Editing a minibinder against a YhcH/YjgK/YiaL family protein

The surface this binder covers is a set of beta strands and neighbouring loops, where acidic and basic side chains lie among tyrosines and a methionine. It belongs to a YhcH/YjgK/YiaL family protein from Phycisphaerales, and the sequence may be a single domain of that protein. Every structure and outcome here is a model's prediction, plausible but not verified by experiment.

The target: MIVDVLNRADYLKNLGPNFQTALAFLNKPRLDELEDDRYDLHGDDVFAIVQTYMTKPVDQRKWEAHKKYLDIQYIISGHEHIGYTQLSMVKPLVPYDAKKEIAFFKGEPGLGSFIPMKAGMFMVLGPQDAHMPSVTLTVPEEVRKIVVKVAVEPTVYPK

The starting binder, a helical protein of 64 residues: SWKKFYRKNKDLFRRMYKIAEERGLEGVDDMGPLDMLLHFRNSKRLREKMSKKDREILEKYLNQ

The predicted pose of the binder on its target:
């Protein structure tokens, strides 16, 4: 898991060509003018999803993780907390759905670190990172986000 | 209010959820009707996937 601001993200290029593709997309001007949709950047290896939603309290959110893709979650506008913990700290709730590329998990009350995220910040989440996006600790607010999905090489995920 | 609009147009929203899922938006199962309105407000591309009738109903609401 990495948390940083986009203008200091150049080092992600060292993680490979797919991260270079992801950063090229995120460094485009006028990201706030993107429409909510999916954007195919490089075959099935790199794509972006632009989304808008209202944040919710922790008790209305679930822990989630992915298997085939890393997330680069970039905040266009608004504010949310993204909960983070190691996947080994959570227990299965909803099995991995290959079509939706997601599994859901449950954790003990108080589990995780809830990191405040605002415009210009990003978080990188690998398959071993459990995360809880779209959290508010106060009142619901509107957030616009880009999630860039970056394909991982085939690995065996331990249970 | 958006709640009244949702209640009067539940079939419209069901079709909007389907479009969002087919277009590859993430977390559609966890989205409420307000989230769906925000997506479609922010995307001509999503609105263009709607039938003409559905798009006219939605855009009339959004332009008020």
């Amino acid at each position: 898991m990495i948390v940083d601001v986009l203008n200091r993200a150049d080092y992600l290029k060292n993680l490979g060509p797919n991260f270079q593709t992801a950063l090229a997309f995120l460094n485009k001007p006028r990201l706030d003018e993107l429409e909510d949709d999916r954007y195919d950047l490089h075959g099935d290896d790199v794509f972006a999803i632009v989304q808008t939603y209202m944040t919710k309290p922790v008790d209305q959110r679930k822990w989630e993780a992915h298997k085939k893709y890393l997330d680069i979650q970039y905040i266009i506008s608004g504010h949310e907390h993204i909960g983070y913990t190691q996947l080994s700290m959570v227990k299965p709730l909803v099995p991995y759905d290959a079509k939706k590329e997601i599994a859901f998990f449950k954790g003990e009350p108080g589990l995780g670190s809830f990191i405040p995220m605002k415009a210009g910040m990003f978080m990188v989440l690998g398959p071993q990172d459990a995360h809880m996006p779209s959290v508010t600790l106060t009142v619901p607010e509107e957030v616009r986000k880009i999630v860039v999905k970056v394909a991982v090489e085939p690995t065996v995920y331990p249970k | 209010s958006w709640k009244k609009f949702y209640r009067k147009n539940k079939d419209l929203f069901r079709r909007m959820y389907k479009i969002a899922e087919e277009r590859g938006l993430e977390g559609v199962d966890d989205m409420g009707p307000l989230d769906m309105l925000l997506h479609f407000r922010n995307s001509k591309r999503l609105r263009e996937k709607m039938s003409k009738k559905d798009r006219e109903i939605l855009e009339k609401y959004l332009n008020q």

Each mutant is made from, and compared with, the best design so far, called the template. Edits always refer to binder residues.

1. What does R45K, in the binder's fourth helix, do? The mutant ranks lower. Arg45 lies against the target's Glu35, Asp37 and Tyr39, with a salt bridge to Asp37 and a hydrogen bond to Tyr39. Lysine keeps that bridge and the backbone hydrogen bond to Glu35, but loses the packing and the bond to Tyr39. Charge alone seems insufficient: arginine's flat guanidinium group probably matters too.

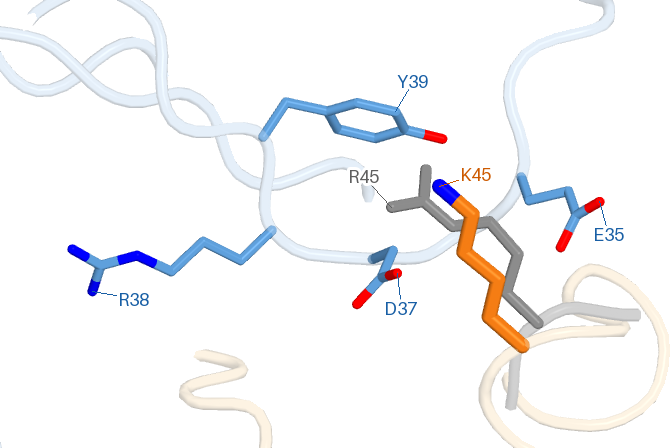
R45K beside the target's Glu35, Asp37, Arg38 and Tyr39, with the old side chain gray, the new one orange and target residues blue. In every panel, a dashed line is a polar contact in that particular model; a bond that most other predictions lack is treated as absent in the text.

2. What happens when S43G removes a side chain from the loop before that helix? The modelled interface improves. Serine touches the target's Asp36 and hydrogen-bonds to its backbone, whereas glycine only grazes Glu35 and Asp36. But the binder's Asn42 and Leu46 now settle against Asp36, and Arg45 gains a salt bridge to the target's Glu35. Glycine may let its neighbours fit more closely. This mutant becomes the template.

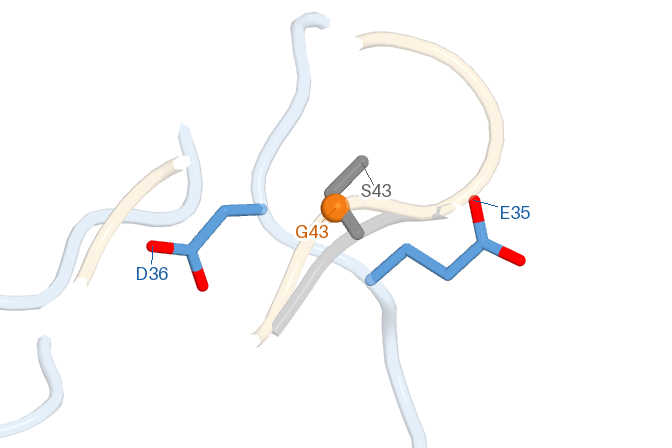
S43G near the target's Glu35 and Asp36.

3. How does L38F, in the third helix, fare? Computed binding goes down. Phenylalanine meets the same target residues as leucine: Thr52, Tyr53, Met54 and Glu142. Nearby, however, the binder's Asp35 loses a salt bridge to the target's Lys56, and the binder's Asn42 loses touch with the target's Arg144. The larger ring perhaps shifts how the helix sits.

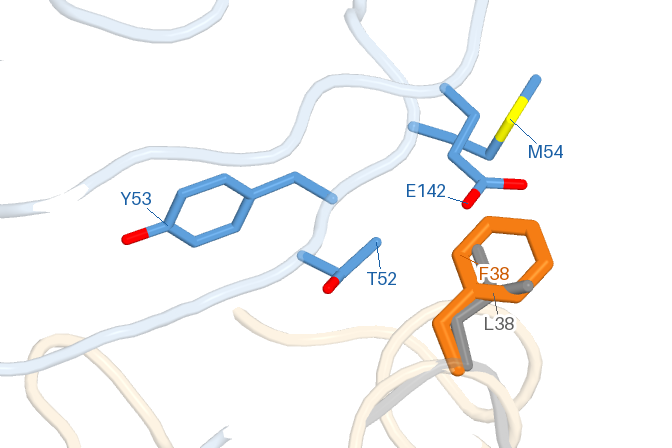
L38F with the target's Thr52, Tyr53, Met54 and Glu142.

4. What comes of pairing K44D with R45Y? The mutant ranks far lower, and the model cannot place it reliably. In the template, both binder residues hydrogen-bond through their backbones to the target's Glu35, and Arg45 bridges to Glu35 and Asp37. Removing positive charge and adding negative charge beside this acidic patch is a likely cause, though this mutant cannot separate the edits.

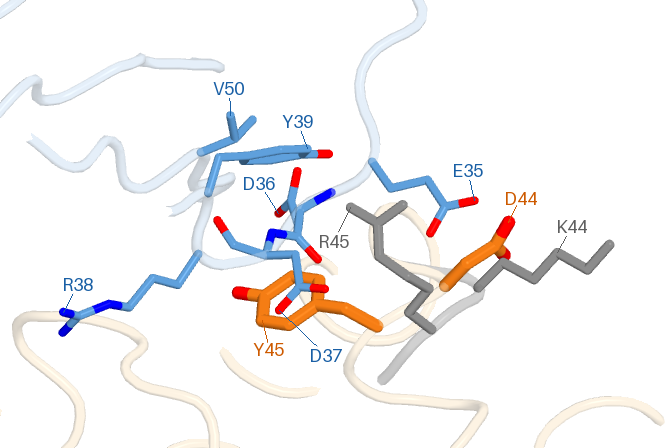
K44D and R45Y, overlaid on the template's pose, near the target's Glu35, Asp36, Asp37 and Tyr39.

5. And L38M together with R45E? This is a much poorer predicted binder, with no dependable position on the target. Methionine is a flexible, still hydrophobic substitute for the leucine that rests on the target's Tyr53 and Met54. Glutamate brings negative charge to where arginine paired with the target's Glu35 and Asp37. Repulsion is a reasonable suspicion, but either edit could contribute.

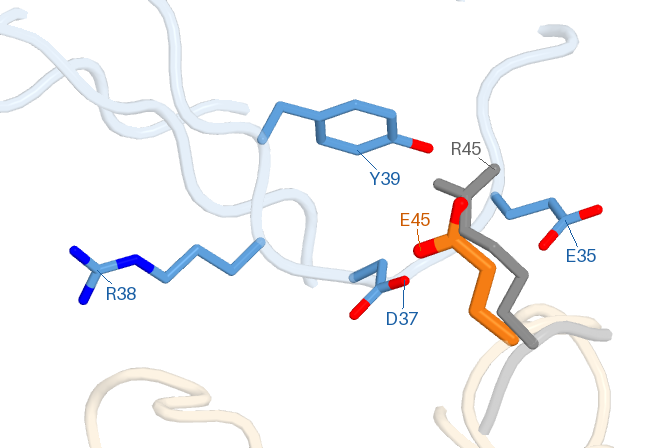
R45E, overlaid on the template's pose, near the target's Glu35, Asp37, Arg38 and Tyr39.

6. What follows from D35L in the third helix? The modelled interface deteriorates sharply, leaving the binder's placement uncertain. The binder's Asp35 rests against the target's Tyr53, accepts a hydrogen bond from the Met54 backbone and forms a salt bridge with Lys56. Leucine is similar in size but can make neither polar interaction, which probably explains the loss.

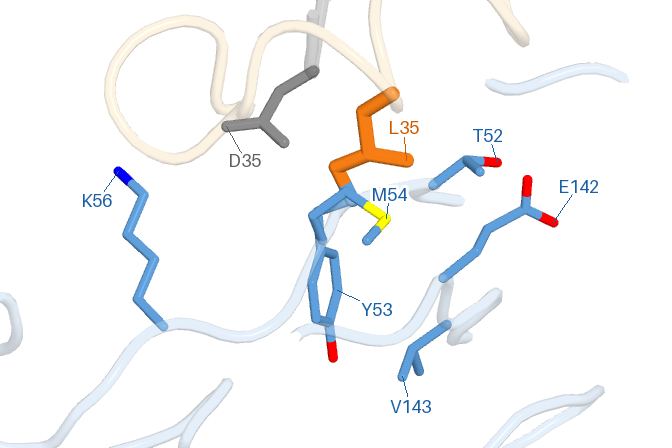
D35L near the target's Thr52, Tyr53, Met54 and Lys56.

7. What do D30E and G32T do in the loop between the second and third helices? Computed binding goes up. The binder's Asp30 has a salt bridge with the target's Lys62, while the longer glutamate here reaches Phe104 instead. Thr32 brushes the target's Lys56, where glycine had no lasting contact, and the binder's His39 recovers a hydrogen bond to the target's Thr52 backbone. These modest changes do not clearly explain the gain, and neither edit can take sole credit. Both enter the template.

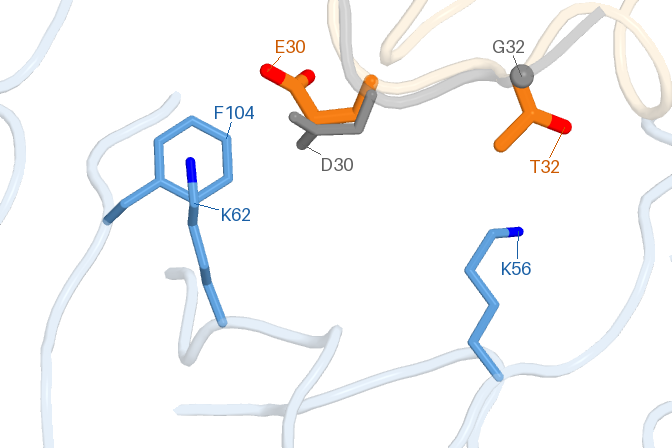
D30E and G32T with the target's Lys56, Lys62 and Phe104.

8. How does the third helix respond to H39Y? The mutant ranks much lower. Histidine sits against the target's Gln51 and Thr52, hydrogen-bonding to Asp36 and the Thr52 backbone. Tyrosine touches Asp36 and Gln51 but makes neither bond, and the binder's Glu26 loses its backbone hydrogen bond to Gln51. The longer ring seems to fit poorly against this strand.

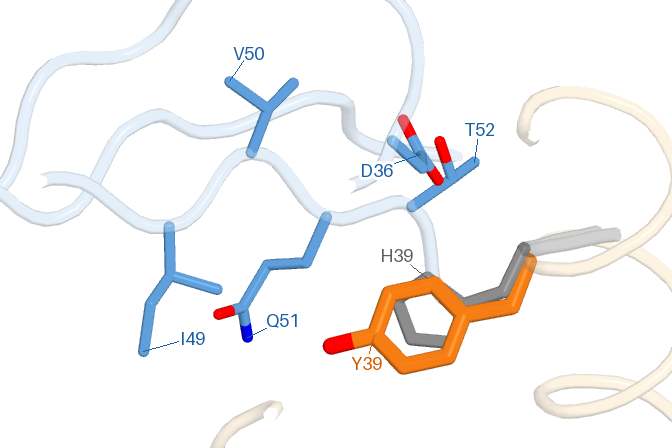
H39Y with the target's Asp36, Gln51 and Thr52.

9. What about R45Y alone? Computed binding drops steeply, and the model finds no convincing arrangement. Tyrosine offers a flat surface and a hydroxyl group, but no positive charge to replace arginine's bridges to the target's Glu35 and Asp37. This edit is thus damaging without K44D, whose own effect remains unknown.

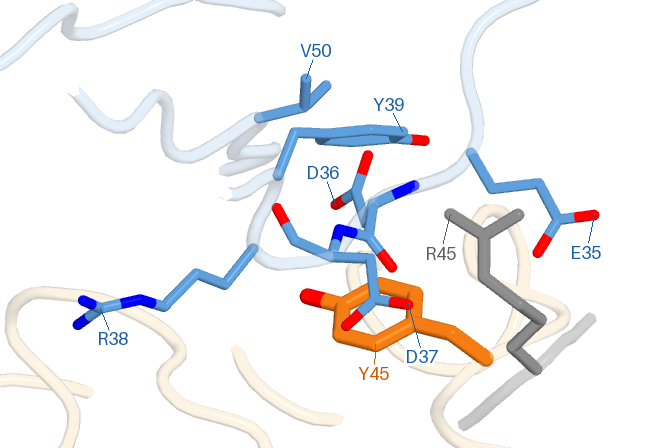
R45Y, overlaid on the template's pose, near the target's Glu35, Asp36, Asp37 and Tyr39.

10. Where does H39T leave the design? It is a better predicted binder. Threonine gives up histidine's hydrogen bond to the target's Asp36 and its packing against Gln51 and Thr52, yet still touches Asp36 and keeps the bond to the Thr52 backbone. The binder's Leu25 now reaches Gln51. A compact side chain that preserves this bond apparently suits the space. The edit joins the template.

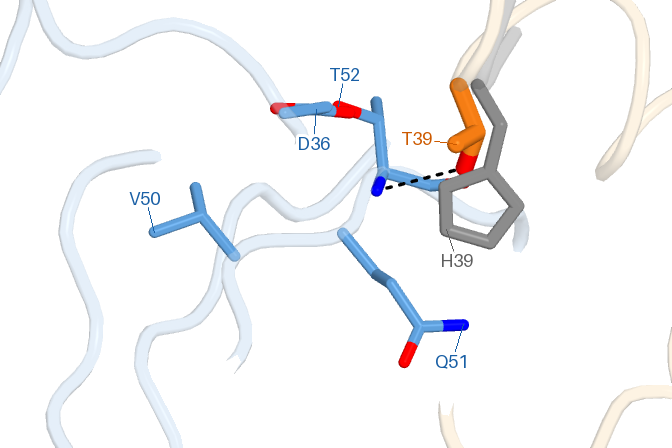
H39T with the target's Asp36, Gln51 and Thr52.

11. What does R45E do by itself? The modelled interface deteriorates severely, and no trustworthy pose emerges. Arginine's salt bridges to the target's Glu35 and Asp37 would give way to like charges facing each other. Reversing this charge is enough for a large loss, so the earlier pairing says little about L38M.

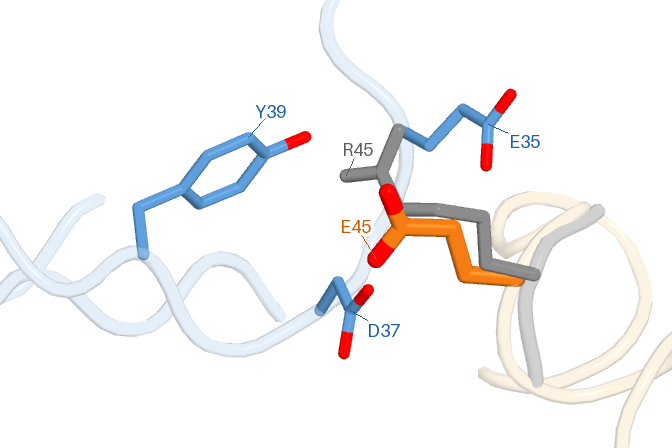
R45E, overlaid on the template's pose, near the target's Glu35, Asp37 and Tyr39.

12. What is the effect of G43T, in the loop before the fourth helix? The mutant ranks far below the template. Threonine makes more contact than glycine, pressing on the target's Glu35 and hydrogen-bonding to the Asp36 backbone. Elsewhere, the binder's Glu26 gains contact with the target's Ile49, but its Arg23 and Leu25 stop resting on Asp37, and its Glu21 loses a salt bridge to Lys100. As with serine, a side chain here may buy a local bond at the expense of the wider fit.

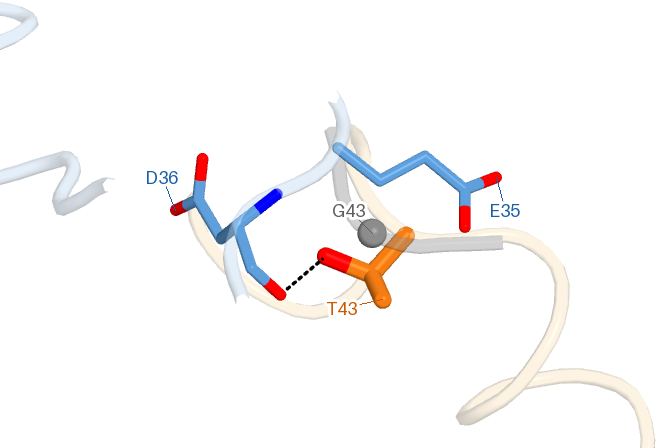
G43T with the target's Glu35 and Asp36.

13. How does R23Y, in the second helix, combine with T39N? The result is a far poorer predicted binder. The binder's Tyr23 still lies against the target's Asp37 but lacks arginine's salt bridge. Its Asn39 keeps the hydrogen bond to the target's Thr52 backbone, and leans on Thr52 instead of Asp36. The binder's Arg45 also loses its packing against Glu35 and its bond to the target's Tyr39, and Glu21 parts from Lys100. The loss cannot be assigned to one edit.

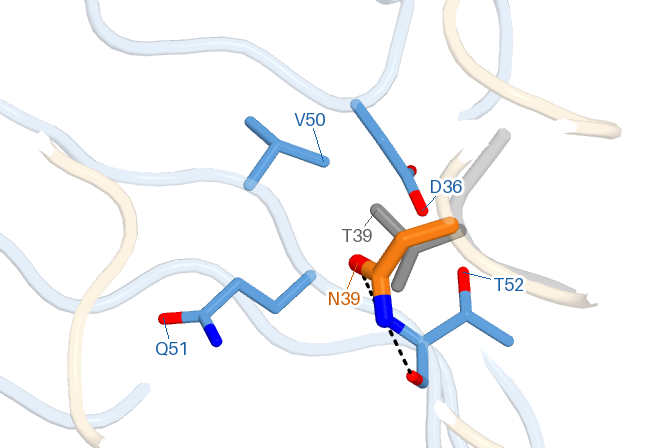
T39N with the target's Asp36, Gln51 and Thr52.

14. What happens with G24Y, just after the second helix? Computed binding goes down a long way. Glycine only skims the target's Arg38 and Ile49, while tyrosine forms a backbone-to-backbone hydrogen bond with Arg38, and the binder's Lys44 gains contact with the target's Glu35. Against that, the binder loses the Glu21 bridge to Lys100, Arg23's packing against Asp37 and Leu25's against Gln51. Replacing glycine may reshape the loop and displace its neighbours.

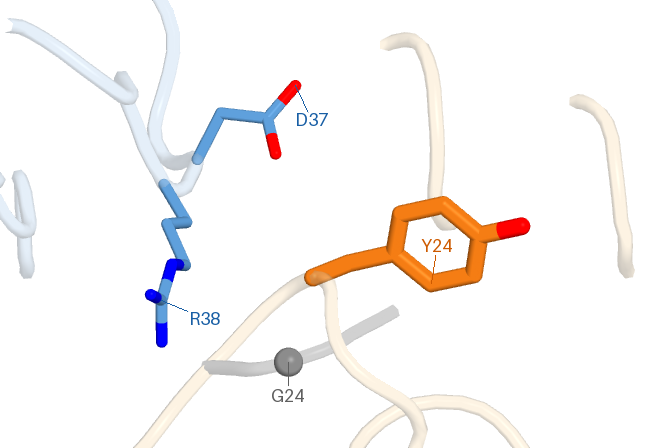
G24Y, with the template overlaid on the mutant's pose, near the target's Asp37 and Arg38.

15. And if R23A trims the second helix's arginine to a methyl group? The mutant ranks about level with the template, which is kept. Arginine's packing and salt bridge with the target's Asp37 disappear, and alanine makes only faint contact with Asp37 and Arg38. The bridge appears dispensable, so its loss alone is unlikely to explain the result of R23Y with T39N.

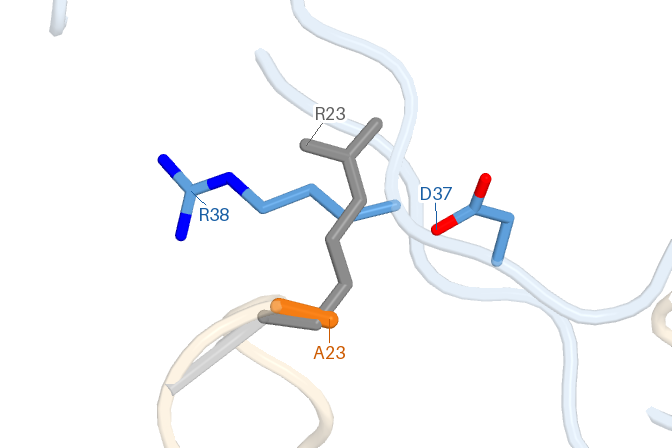
R23A near the target's Asp37 and Arg38.

16. What does D35W do in the third helix? The modelled interface deteriorates. Tryptophan lies against the target's Gln51 and Tyr53 but gives up aspartate's bonds to the Met54 backbone and Lys56. The binder's Gly24, Glu26 and Thr39 gain contacts, while its Leu25 leaves Gln51. The broad ring may compensate in part, since the loss is smaller than with leucine, but both results point to the value of aspartate's polar bonds.

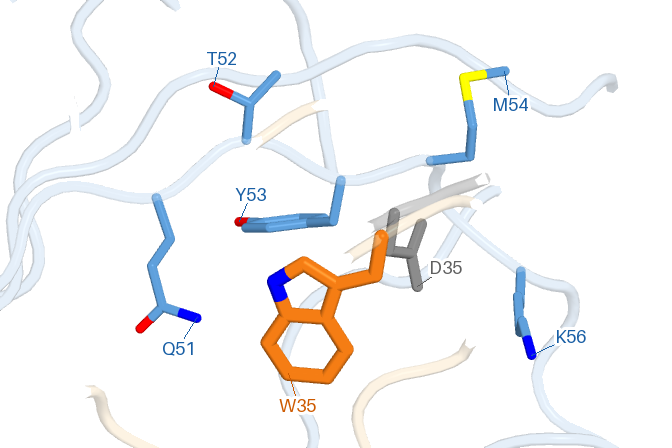
D35W with the target's Gln51, Tyr53, Met54 and Lys56.

The best design overall is mutant 10, carrying D30E, G32T, H39T and S43G. It ranks far higher than the starting binder, and its interface is predicted with confidence. In this model, the binder's Glu30 forms a salt bridge with the target's Lys62, so its partner varies between predictions.

The final sequence: SWKKFYRKNKDLFRRMYKIAEERGLEGVDEMTPLDMLLTFRNGKRLREKMSKKDREILEKYLNQ

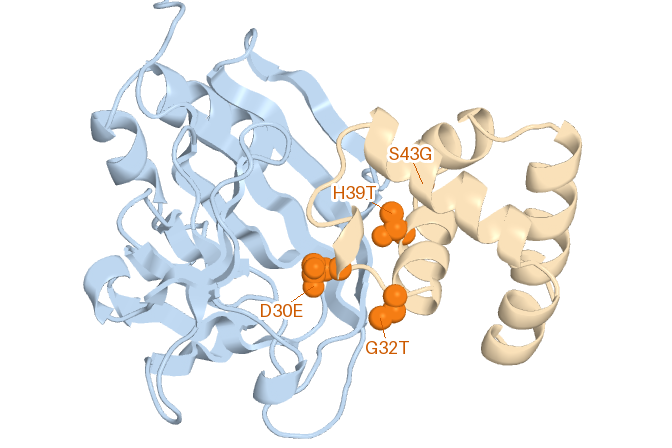
The final complex, with the target pale blue, the binder pale orange and side chains that differ from the start as orange spheres.

What, then, does this target want? The predictions favor arginine at binder position 45, facing the target's Glu35, Asp37 and Tyr39, and aspartate at binder position 35, meeting the Met54 backbone and Lys56. Along the target's strand from Gln51 to Met54, they prefer leucine to phenylalanine at binder position 38 and a compact hydrogen-bonding threonine at 39. They favor glycine at binder positions 24 and 43, and Glu30 with Thr32 as a pair, while position 23 tolerates alanine. The binder's Asn42 bonds to the target's Asp36 and Thr52, and its Glu21, Glu26, Asp29 and Arg41 form further salt bridges, though none of these is tested by an edit. The predictions argue against replacing Arg45, even with lysine, against hydrophobic residues at 35, and against added bulk at 24, 38, 39 or 43, where a new local contact can cost others across the interface.